A phenylalanine sits on a beta strand of this target, a bacterial addiction module toxin of the RelE/StbE family. Around it lie strand leucines and arginines, a loop carrying a lysine and a glycine, and a short helix near the C terminus.

The target sequence is: MAWTIDYSERALKSLKKMDKQNAKRILDFLEQRIAILDDPRTSGKPLKGDLGIFWRYRVGDYRVLCEIQDSKLVILTALIGHRKEIYE

The starting design, a 65-residue minibinder, is: HNLERGVTEENVELMRDNVYLLRRDLKKEPGNERTRASFEKYKAVFEDMEAQLARIRAEEAAQNQ

In silico complex, binder last:
Amino acid sequence: MAWTIDYSERALKSLKKMDKQNAKRILDFLEQRIAILDDPRTSGKPLKGDLGIFWRYRVGDYRVLCEIQDSKLVILTALIGHRKEIYE
Amino acid sequence: HNLERGVTEENVELMRDNVYLLRRDLKKEPGNERTRASFEKYKAVFEDMEAQLARIRAEEAAQNQ
Repeated sequence: MAWTIDYSERALKSLKKMDKQNAKRILDFLEQRIAILDDPRTSGKPLKGDLGIFWRYRVGDYRVLCEIQDSKLVILTALIGHRKEIYE
Repeated sequence: HNLERGVTEENVELMRDNVYLLRRDLKKEPGNERTRASFEKYKAVFEDMEAQLARIRAEEAAQNQ
């Protein structure tokens, strides 16, 4: 059963801002690797609790925050951030 | 099971960044109810993660005394 990858407005802004090679790498990872898993939690790690819906994946130097919506079979990409970038 | 799994400084920082950017987006569009709902949701998650991290650090310090 395939998952649908959805992107928040914030995540889309990040993808448009980064260089095309890293954007393609992240899109391919989510849509071609994670979306085809029976259980997307077999990759990545939870942010809180091992059965939580908030999940983090790593693609190169980027961290991808997702909300896994099991009832809809949707994985919402909420944030894509560079590991070294610091916000105040 | 293990409610503290995944609560690390890196993951707290990731959620903090998410909340920061949502707050900034909400300031630019204060009437955007979708952004406000997302901000309130992730802010609550972040605050819970911060509290859990503080508990983990306190437990580690007590065990190392």

The structures and the effects on binding described here all come from computation, and none has been measured.

The binder has an N-terminal loop and two helices. Its loop runs alongside the target's Pro46 to Asp50, its first helix crosses the target's Leu65 and Leu79 and their neighboring arginines, and its second helix covers the target's Phe54 and reaches Lys48. Each step mutates the template, meaning the best design so far, and is judged against it.

The first step is N18L + T35I + R57Q. Asn18, on the binder's first helix, lies against the target's Leu65 and Leu79, while Thr35 and Arg57 on the second helix make no lasting contact. The combination is predicted to strengthen binding and becomes the template. Leu18 packs against the target's Ala78 and Leu79, Ile35 grazes its Glu9, and Gln57 stays clear. Replacing an amide with a hydrocarbon on this nonpolar patch is a plausible reason, although the three mutations are not tested separately.

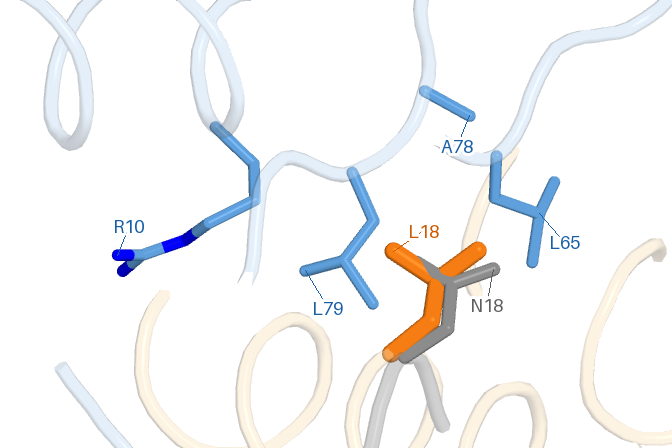
N18L with the target's Arg10, Leu65, Ala78 and Leu79, showing the old side chain in gray, the new one in orange and target residues in blue. Throughout, dashed lines are the polar contacts of just the one model drawn; the text follows the consensus of the predictions, so the two can differ.

Next comes R5H + N11D + R24K. In the binder's loop, Arg5 rests on the target's Pro46 and Asp50 and forms a main-chain hydrogen bond with Gly49. Binder Asn11 hydrogen bonds to the backbone of target Pro46 and touches Leu47, while binder Arg24 has no stable partner. Predicted binding is much weaker. His5 only skims the target's Gly49, and Asp11 pairs with the target's Arg56, which loses its salt bridge to binder Glu10. The new ion pair probably cannot repay the lost backbone hydrogen bonds.

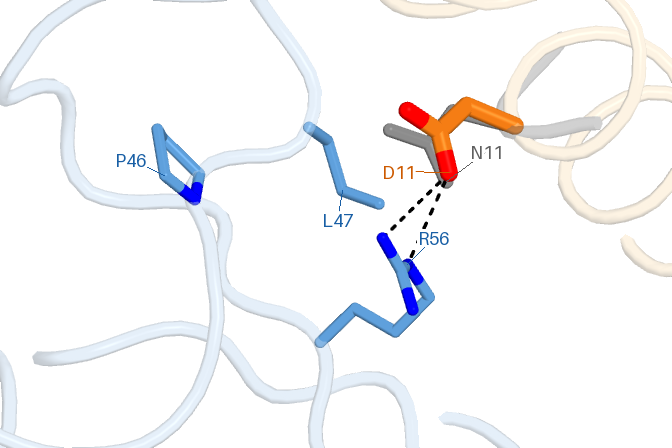
N11D with the target's Pro46, Leu47 and Arg56.

G6M adds a side chain to the binder's loop, where Gly6 just brushes the target's Pro46 and Leu47. This is predicted to weaken binding. Met6 finds no partner, and although binder Val7 gains contact with the target's Lys48, binder Glu10 loses its salt bridge to the target's Arg58. The loop may need the backbone freedom of glycine.

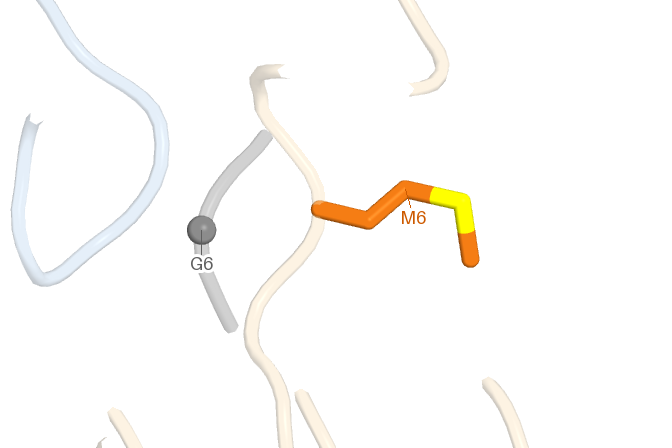
G6M, with the old binder laid onto the new pose and no target residue near enough to draw.

N11G + L14I + Y42K touches both helices. Asn11 holds the backbone of the target's loop, Leu14 sits among the target's Arg56, Arg63, Leu65 and Leu79, and Tyr42 packs against the target's Phe54 and Ala78 while hydrogen bonding to Glu67. The variant is predicted to weaken binding severely, and it cannot be placed reliably on the target. Losing an amide, reshaping a central side chain and removing an aromatic ring could each contribute.

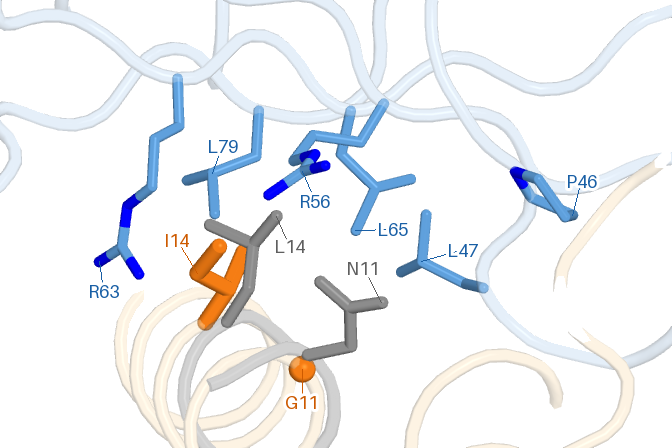
L14I and N11G, laid onto the earlier design's pose, with the target's Pro46, Leu47, Arg56, Arg63, Leu65 and Leu79.

On the binder's second helix, R34G removes an arginine that forms a salt bridge with the target's Glu9. The prediction is weaker binding. Gly34 makes no lasting contact, so the cost may come from the missing ion pair, from glycine's tendency to loosen a helix, or from both.

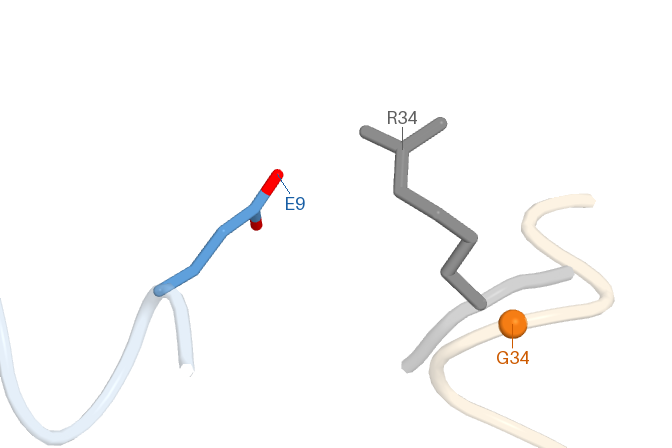
R34G with the target's Glu9.

The following step is R5E + E13M + D17I. Arg5 lies along the target's Pro46, Gly49 and Asp50. On the first helix, Glu13 has no regular contact and Asp17 only grazes the target's Leu79, Glu85 and Tyr87. Binding is predicted to weaken sharply, with no trustworthy pose. A glutamate beside the target's Asp50 could be repelled, but the other mutations may share the blame.

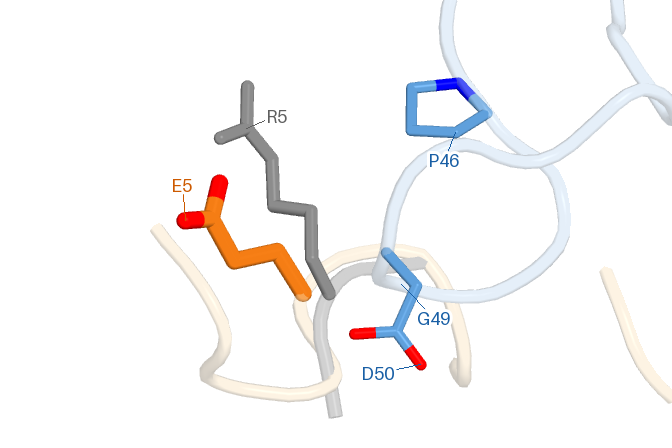
R5E with the target's Pro46, Gly49 and Asp50.

G6L + L14A + L21W changes three side-chain sizes. Gly6 skims the target's loop, Leu14 fills the space beside the target's Leu65 and Leu79, and Leu21 leans on the target's Arg10 and Tyr87. A large loss of binding is predicted, and the binder's placement becomes uncertain. Alanine would likely leave a hollow in the middle of the interface, while the two bulkier residues may crowd its edges.

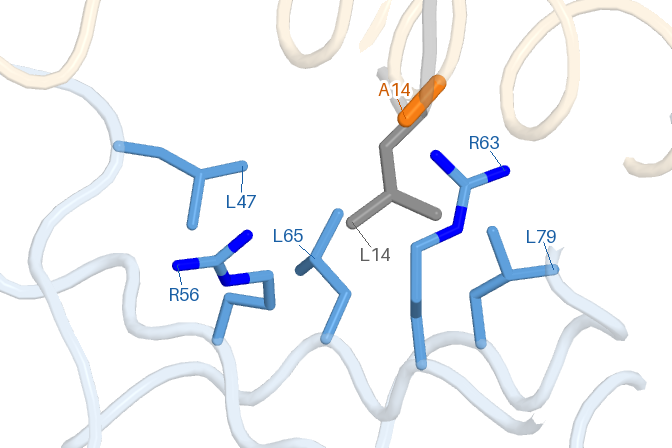
L14A, laid onto the earlier design's pose, with the target's Leu47, Arg56, Arg63, Leu65 and Leu79.

D48V replaces an aspartate on the binder's second helix that lies against the target's Lys48 and forms a salt bridge with it. This single mutation is predicted to weaken binding greatly. Val48 has no lasting contact, though binder Val7 now touches the lysine. Valine offers the lysine's amino group no polar partner and is a mediocre helix former, either of which could matter.

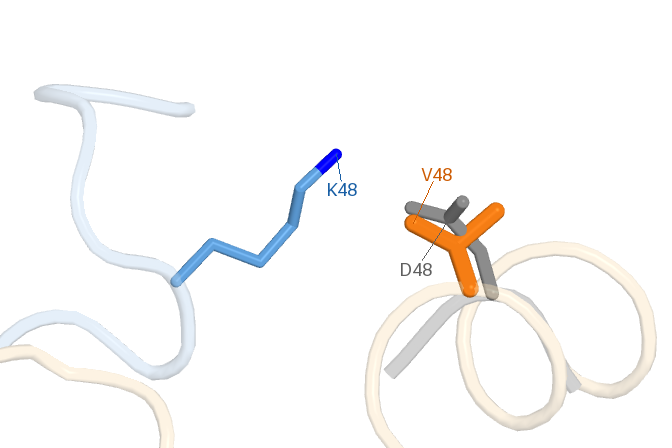
D48V with the target's Lys48.

With D17Y, a ring replaces the first-helix aspartate that makes only glancing contact with the target's Leu79, Glu85 and Tyr87. It is predicted to strengthen binding substantially, and this variant is the new template. Tyr17 packs against the target's Leu79, Glu85 and Ile86 and hydrogen bonds to Glu85. Nearby, binder Glu10 and Glu13 settle against the target's Tyr87, with Glu10 adding a hydrogen bond involving the backbone, while binder Leu14 loses touch with the target's Arg63. Tyrosine seems to fill space that aspartate leaves open, and it removes a negative charge from beside the target's Glu85.

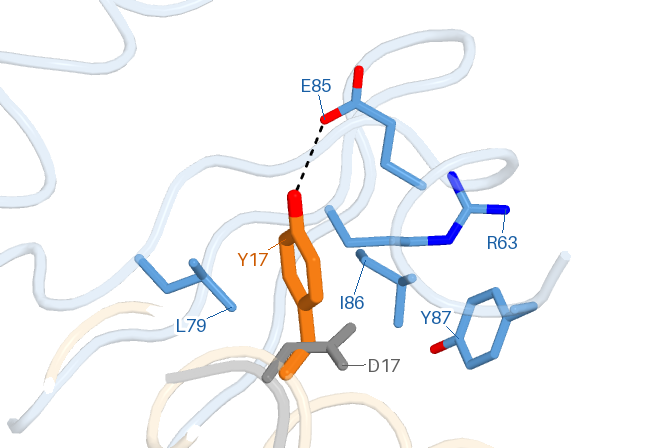
D17Y with the target's Arg63, Leu79, Glu85, Ile86 and Tyr87.

Then comes E10P + Y17F + N32L. Binder Glu10 forms salt bridges with the target's Arg58 and Arg63 and contacts Tyr87, Tyr17 makes the contacts just described, and Asn32, between the helices, grazes the target's Glu9. Predicted binding falls steeply, and no dependable pose emerges. Proline removes a charge and a backbone NH, and phenylalanine lacks the hydroxyl, so the worth of that hydroxyl alone remains unknown.

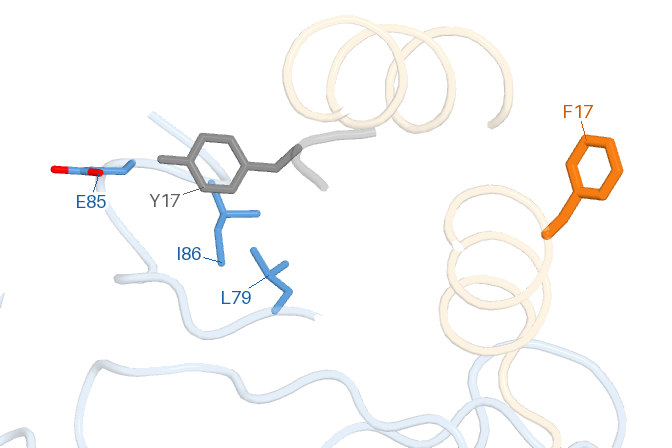
Y17F, laid onto the earlier design's pose, with the target's Leu79, Glu85 and Ile86.

In L3V + E29R + V45K, the outgoing Leu3 makes a main-chain hydrogen bond with the target's Gly49, Glu29 lightly touches the target's Lys13, and Val45 sits on the target's Phe54. Together the mutations are predicted to weaken binding markedly, leaving the pose in doubt. Lys45 would bring a charge onto a nonpolar contact and Arg29 would face a like charge, but neither effect is isolated.

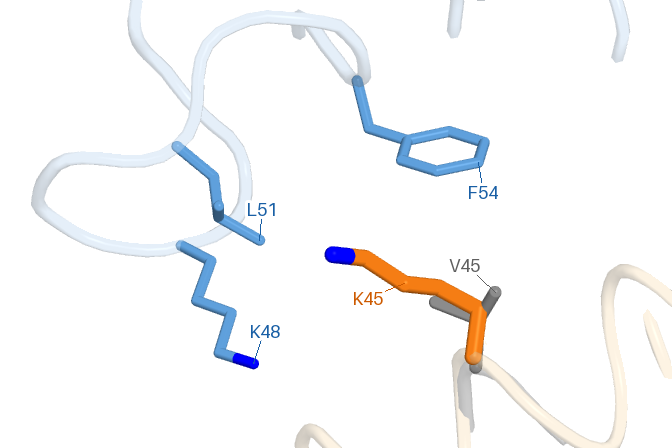
V45K with the target's Lys48, Leu51 and Phe54.

E4A trims a glutamate in the binder's loop that has no consistent contact with the target. Predicted binding is essentially unchanged, and the template stays. Ala4 merely brushes the target's Gly49, so this side chain appears to matter little.

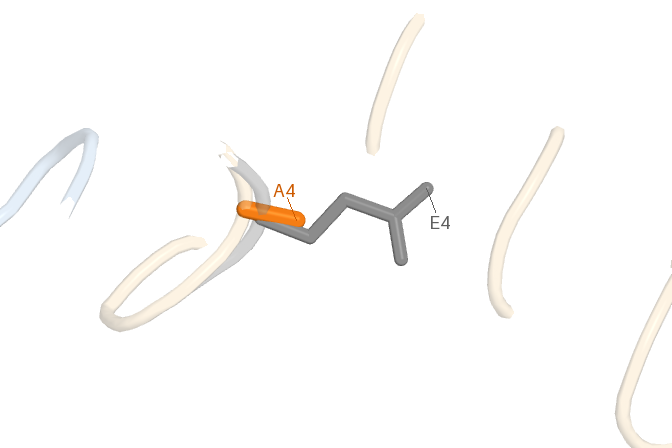
E4A, with no target residue near enough to draw.

E4A + E40L + D48N repeats that mutation and adds two on the second helix, where Glu40 is free of the target and Asp48 pairs with the target's Lys48. Binding is predicted to stay about the same, so the mutations are not kept. Leu40 makes no contact, while Asn48 packs against the lysine and hydrogen bonds to it. Set beside D48V, this suggests that binder position 48 needs a polar group more than a charge.

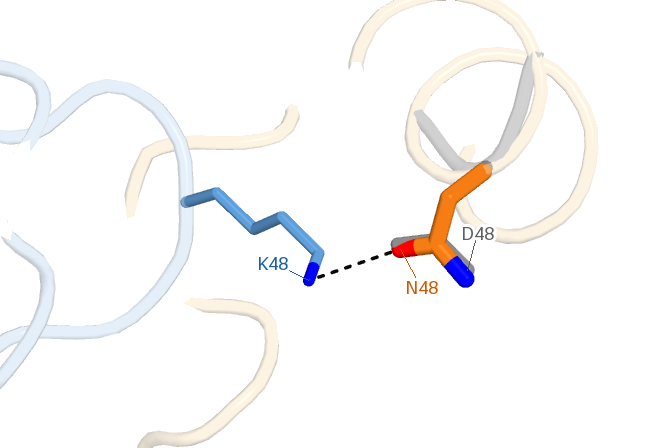
D48N with the target's Lys48.

L21Y enlarges a first-helix residue that rests on the target's Arg10. The mutation is predicted to weaken binding. Tyr21 touches the same arginine and gains no new partner, and binder Arg16 loses a hydrogen bond to the backbone of the target's Ile86. The ring may nudge the helix out of place, though the contacts give no firm explanation.

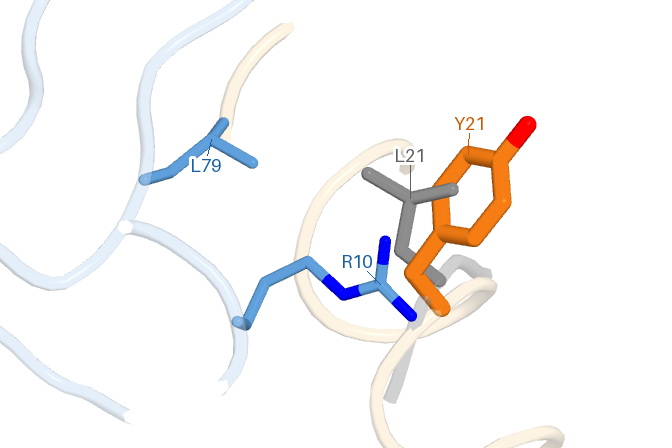
L21Y with the target's Arg10 and Leu79.

Further along that helix, K28Q neutralizes a lysine with no lasting target contact. It has no appreciable effect on predicted binding and is not carried forward. Gln28 also stays off the target, as expected of a position outside the interface.

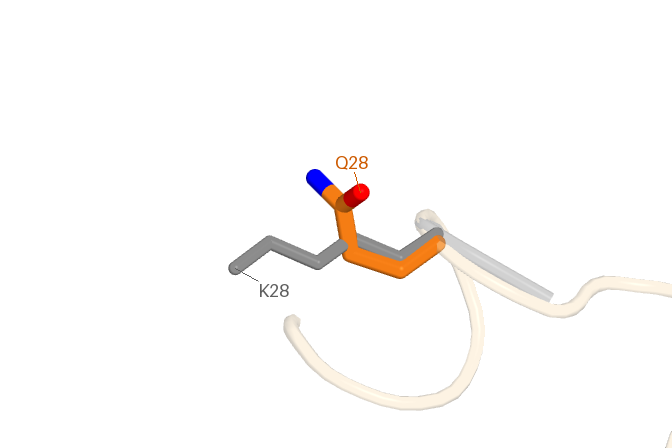
K28Q, with no target residue near enough to draw.

The next step is L14Y + I35V + Q52E. Leu14 is surrounded by the target's Arg56, Leu65, Leu79 and Ile86, while Ile35 and Gln52 just reach the target's Glu9 and Lys48, respectively. Weaker binding is predicted. Tyr14 touches the target's Leu47, Arg56 and Ile86 and hydrogen bonds to Arg63, but leaves Leu65 and Leu79. Binder Leu18 also slips off the target's Leu65, and binder Glu10 loses its bonds to the target's Arg58 and Tyr87. Val35 still grazes its glutamate, and Glu52 makes no contact. The ring is probably too large for the leucine's seat, although it is not tested alone.

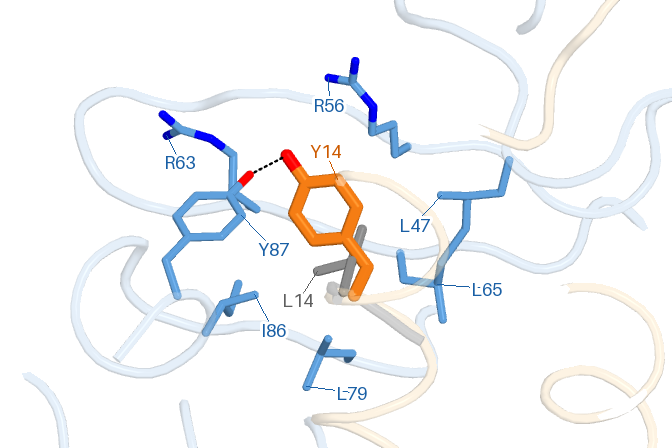
L14Y with the target's Leu47, Arg56, Arg63, Leu65, Leu79, Ile86 and Tyr87.

N11D + Y17D + E40L alters the asparagine bonded to the backbone of the target's Pro46, the tyrosine lying on the target's Leu79, Glu85 and Ile86, and a glutamate outside the interface. This is predicted to weaken binding considerably. The binder shifts, with Asp11 forming salt bridges to the target's Arg56 and Arg63, Asp17 pairing with the target's Lys84, and Leu40 still untouched. Binder Glu13 no longer packs against the target's Tyr87. Added ion pairs again seem a poor exchange for close packing and backbone hydrogen bonds.

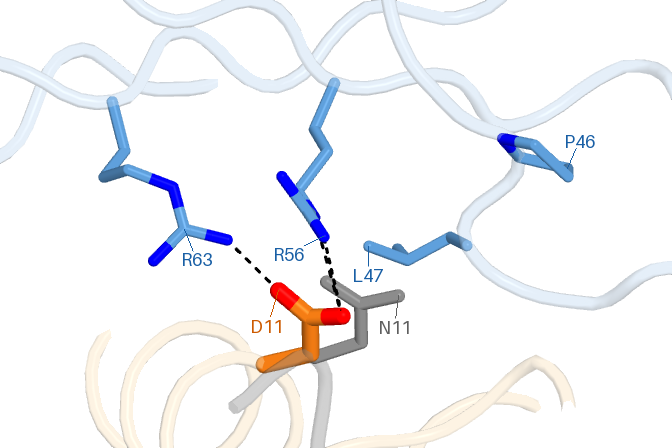
N11D with the target's Pro46, Leu47, Arg56 and Arg63.

In E4A + D48N + Q52M, Glu4 starts without a partner, Asp48 forms a salt bridge with the target's Lys48, and Gln52 scarcely reaches the same lysine. The set is predicted to strengthen binding and becomes the template. Asn48 hydrogen bonds to the lysine, Met52 packs against it, and both Ala4 and binder Arg5 touch the target's Gly49, the alanine only lightly. Since E4A and D48N make little difference alongside E40L, methionine covering the lysine's aliphatic stem is the likeliest source of the gain, though Q52M is never tried by itself.

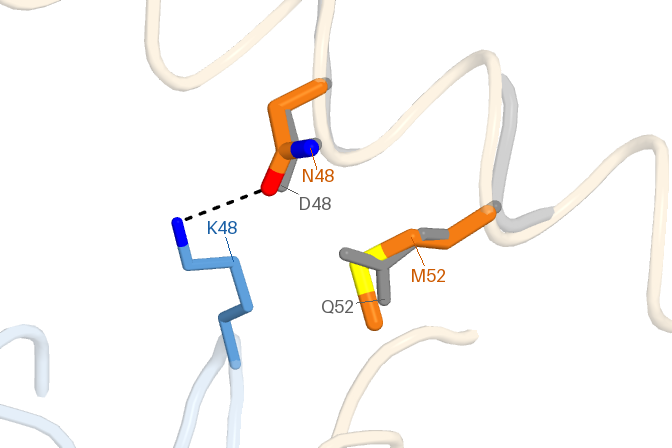
D48N and Q52M with the target's Lys48.

L18I swaps in an isomer where the binder's leucine packs against the target's Leu65, Ala78 and Leu79. The predicted result is far weaker binding, without a reliable pose. Isoleucine is just as nonpolar but branches next to the backbone, so shape is the probable problem. Both leucine and the original asparagine branch one carbon further out.

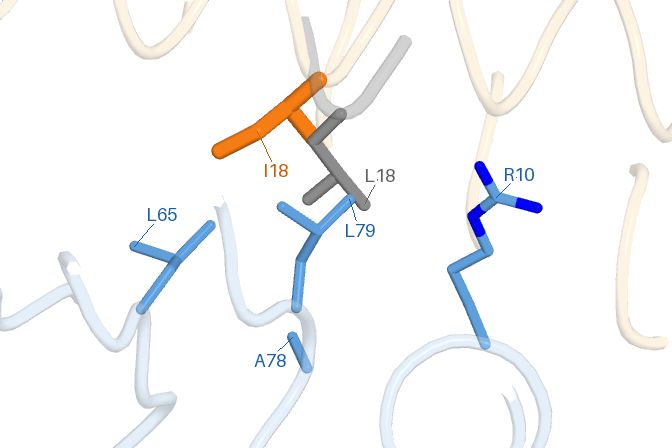
L18I with the target's Arg10, Leu65, Ala78 and Leu79.

The best design overall carries E4A + D17Y + N18L + T35I + D48N + Q52M + R57Q. It has a confidently modelled interface and is predicted to bind much more strongly than the start.

Its sequence is: HNLARGVTEENVELMRYLVYLLRRDLKKEPGNERIRASFEKYKAVFENMEAMLARIQAEEAAQNQ

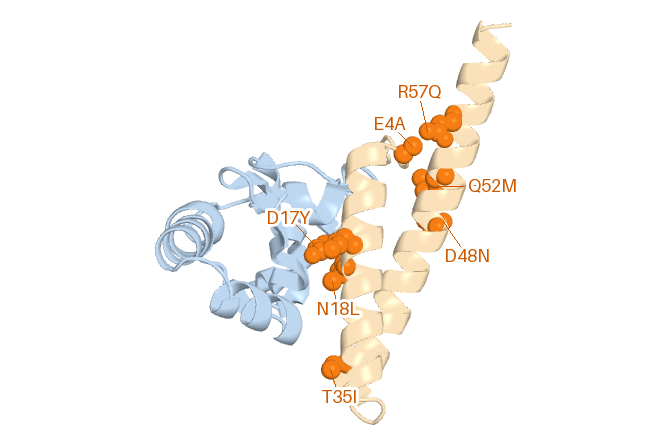
The final complex, with the target in pale blue, the binder in pale orange and side chains that differ from the start as orange spheres.

Against this target, the predictions favor a first helix that fits closely over Leu65, Ala78, Leu79 and Ile86. That means leucines at binder positions 14 and 18 and, most clearly, tyrosine at 17, reaching the target's Glu85. They also favor a binder loop that keeps Gly6 and hydrogen bonds along the target's backbone, supported by binder Asn11. On the second helix, the best design covers the target's Phe54 with Tyr42 and Val45, and meets the target's Lys48 with a polar residue at 48 and methionine at 52. Binder Glu10 and Arg34 supply complementary charges for the target's arginines and Glu9, while binder positions 4 and 28 look tolerant.

The predictions argue against isoleucine at binder position 18, valine at 48, glycine at 34 and extra bulk at 6 or 21. With less certainty, because these mutations come in groups, they also argue against resizing Leu14, putting a charge on the target's Phe54, and trading Asn11's backbone hydrogen bond for a salt bridge.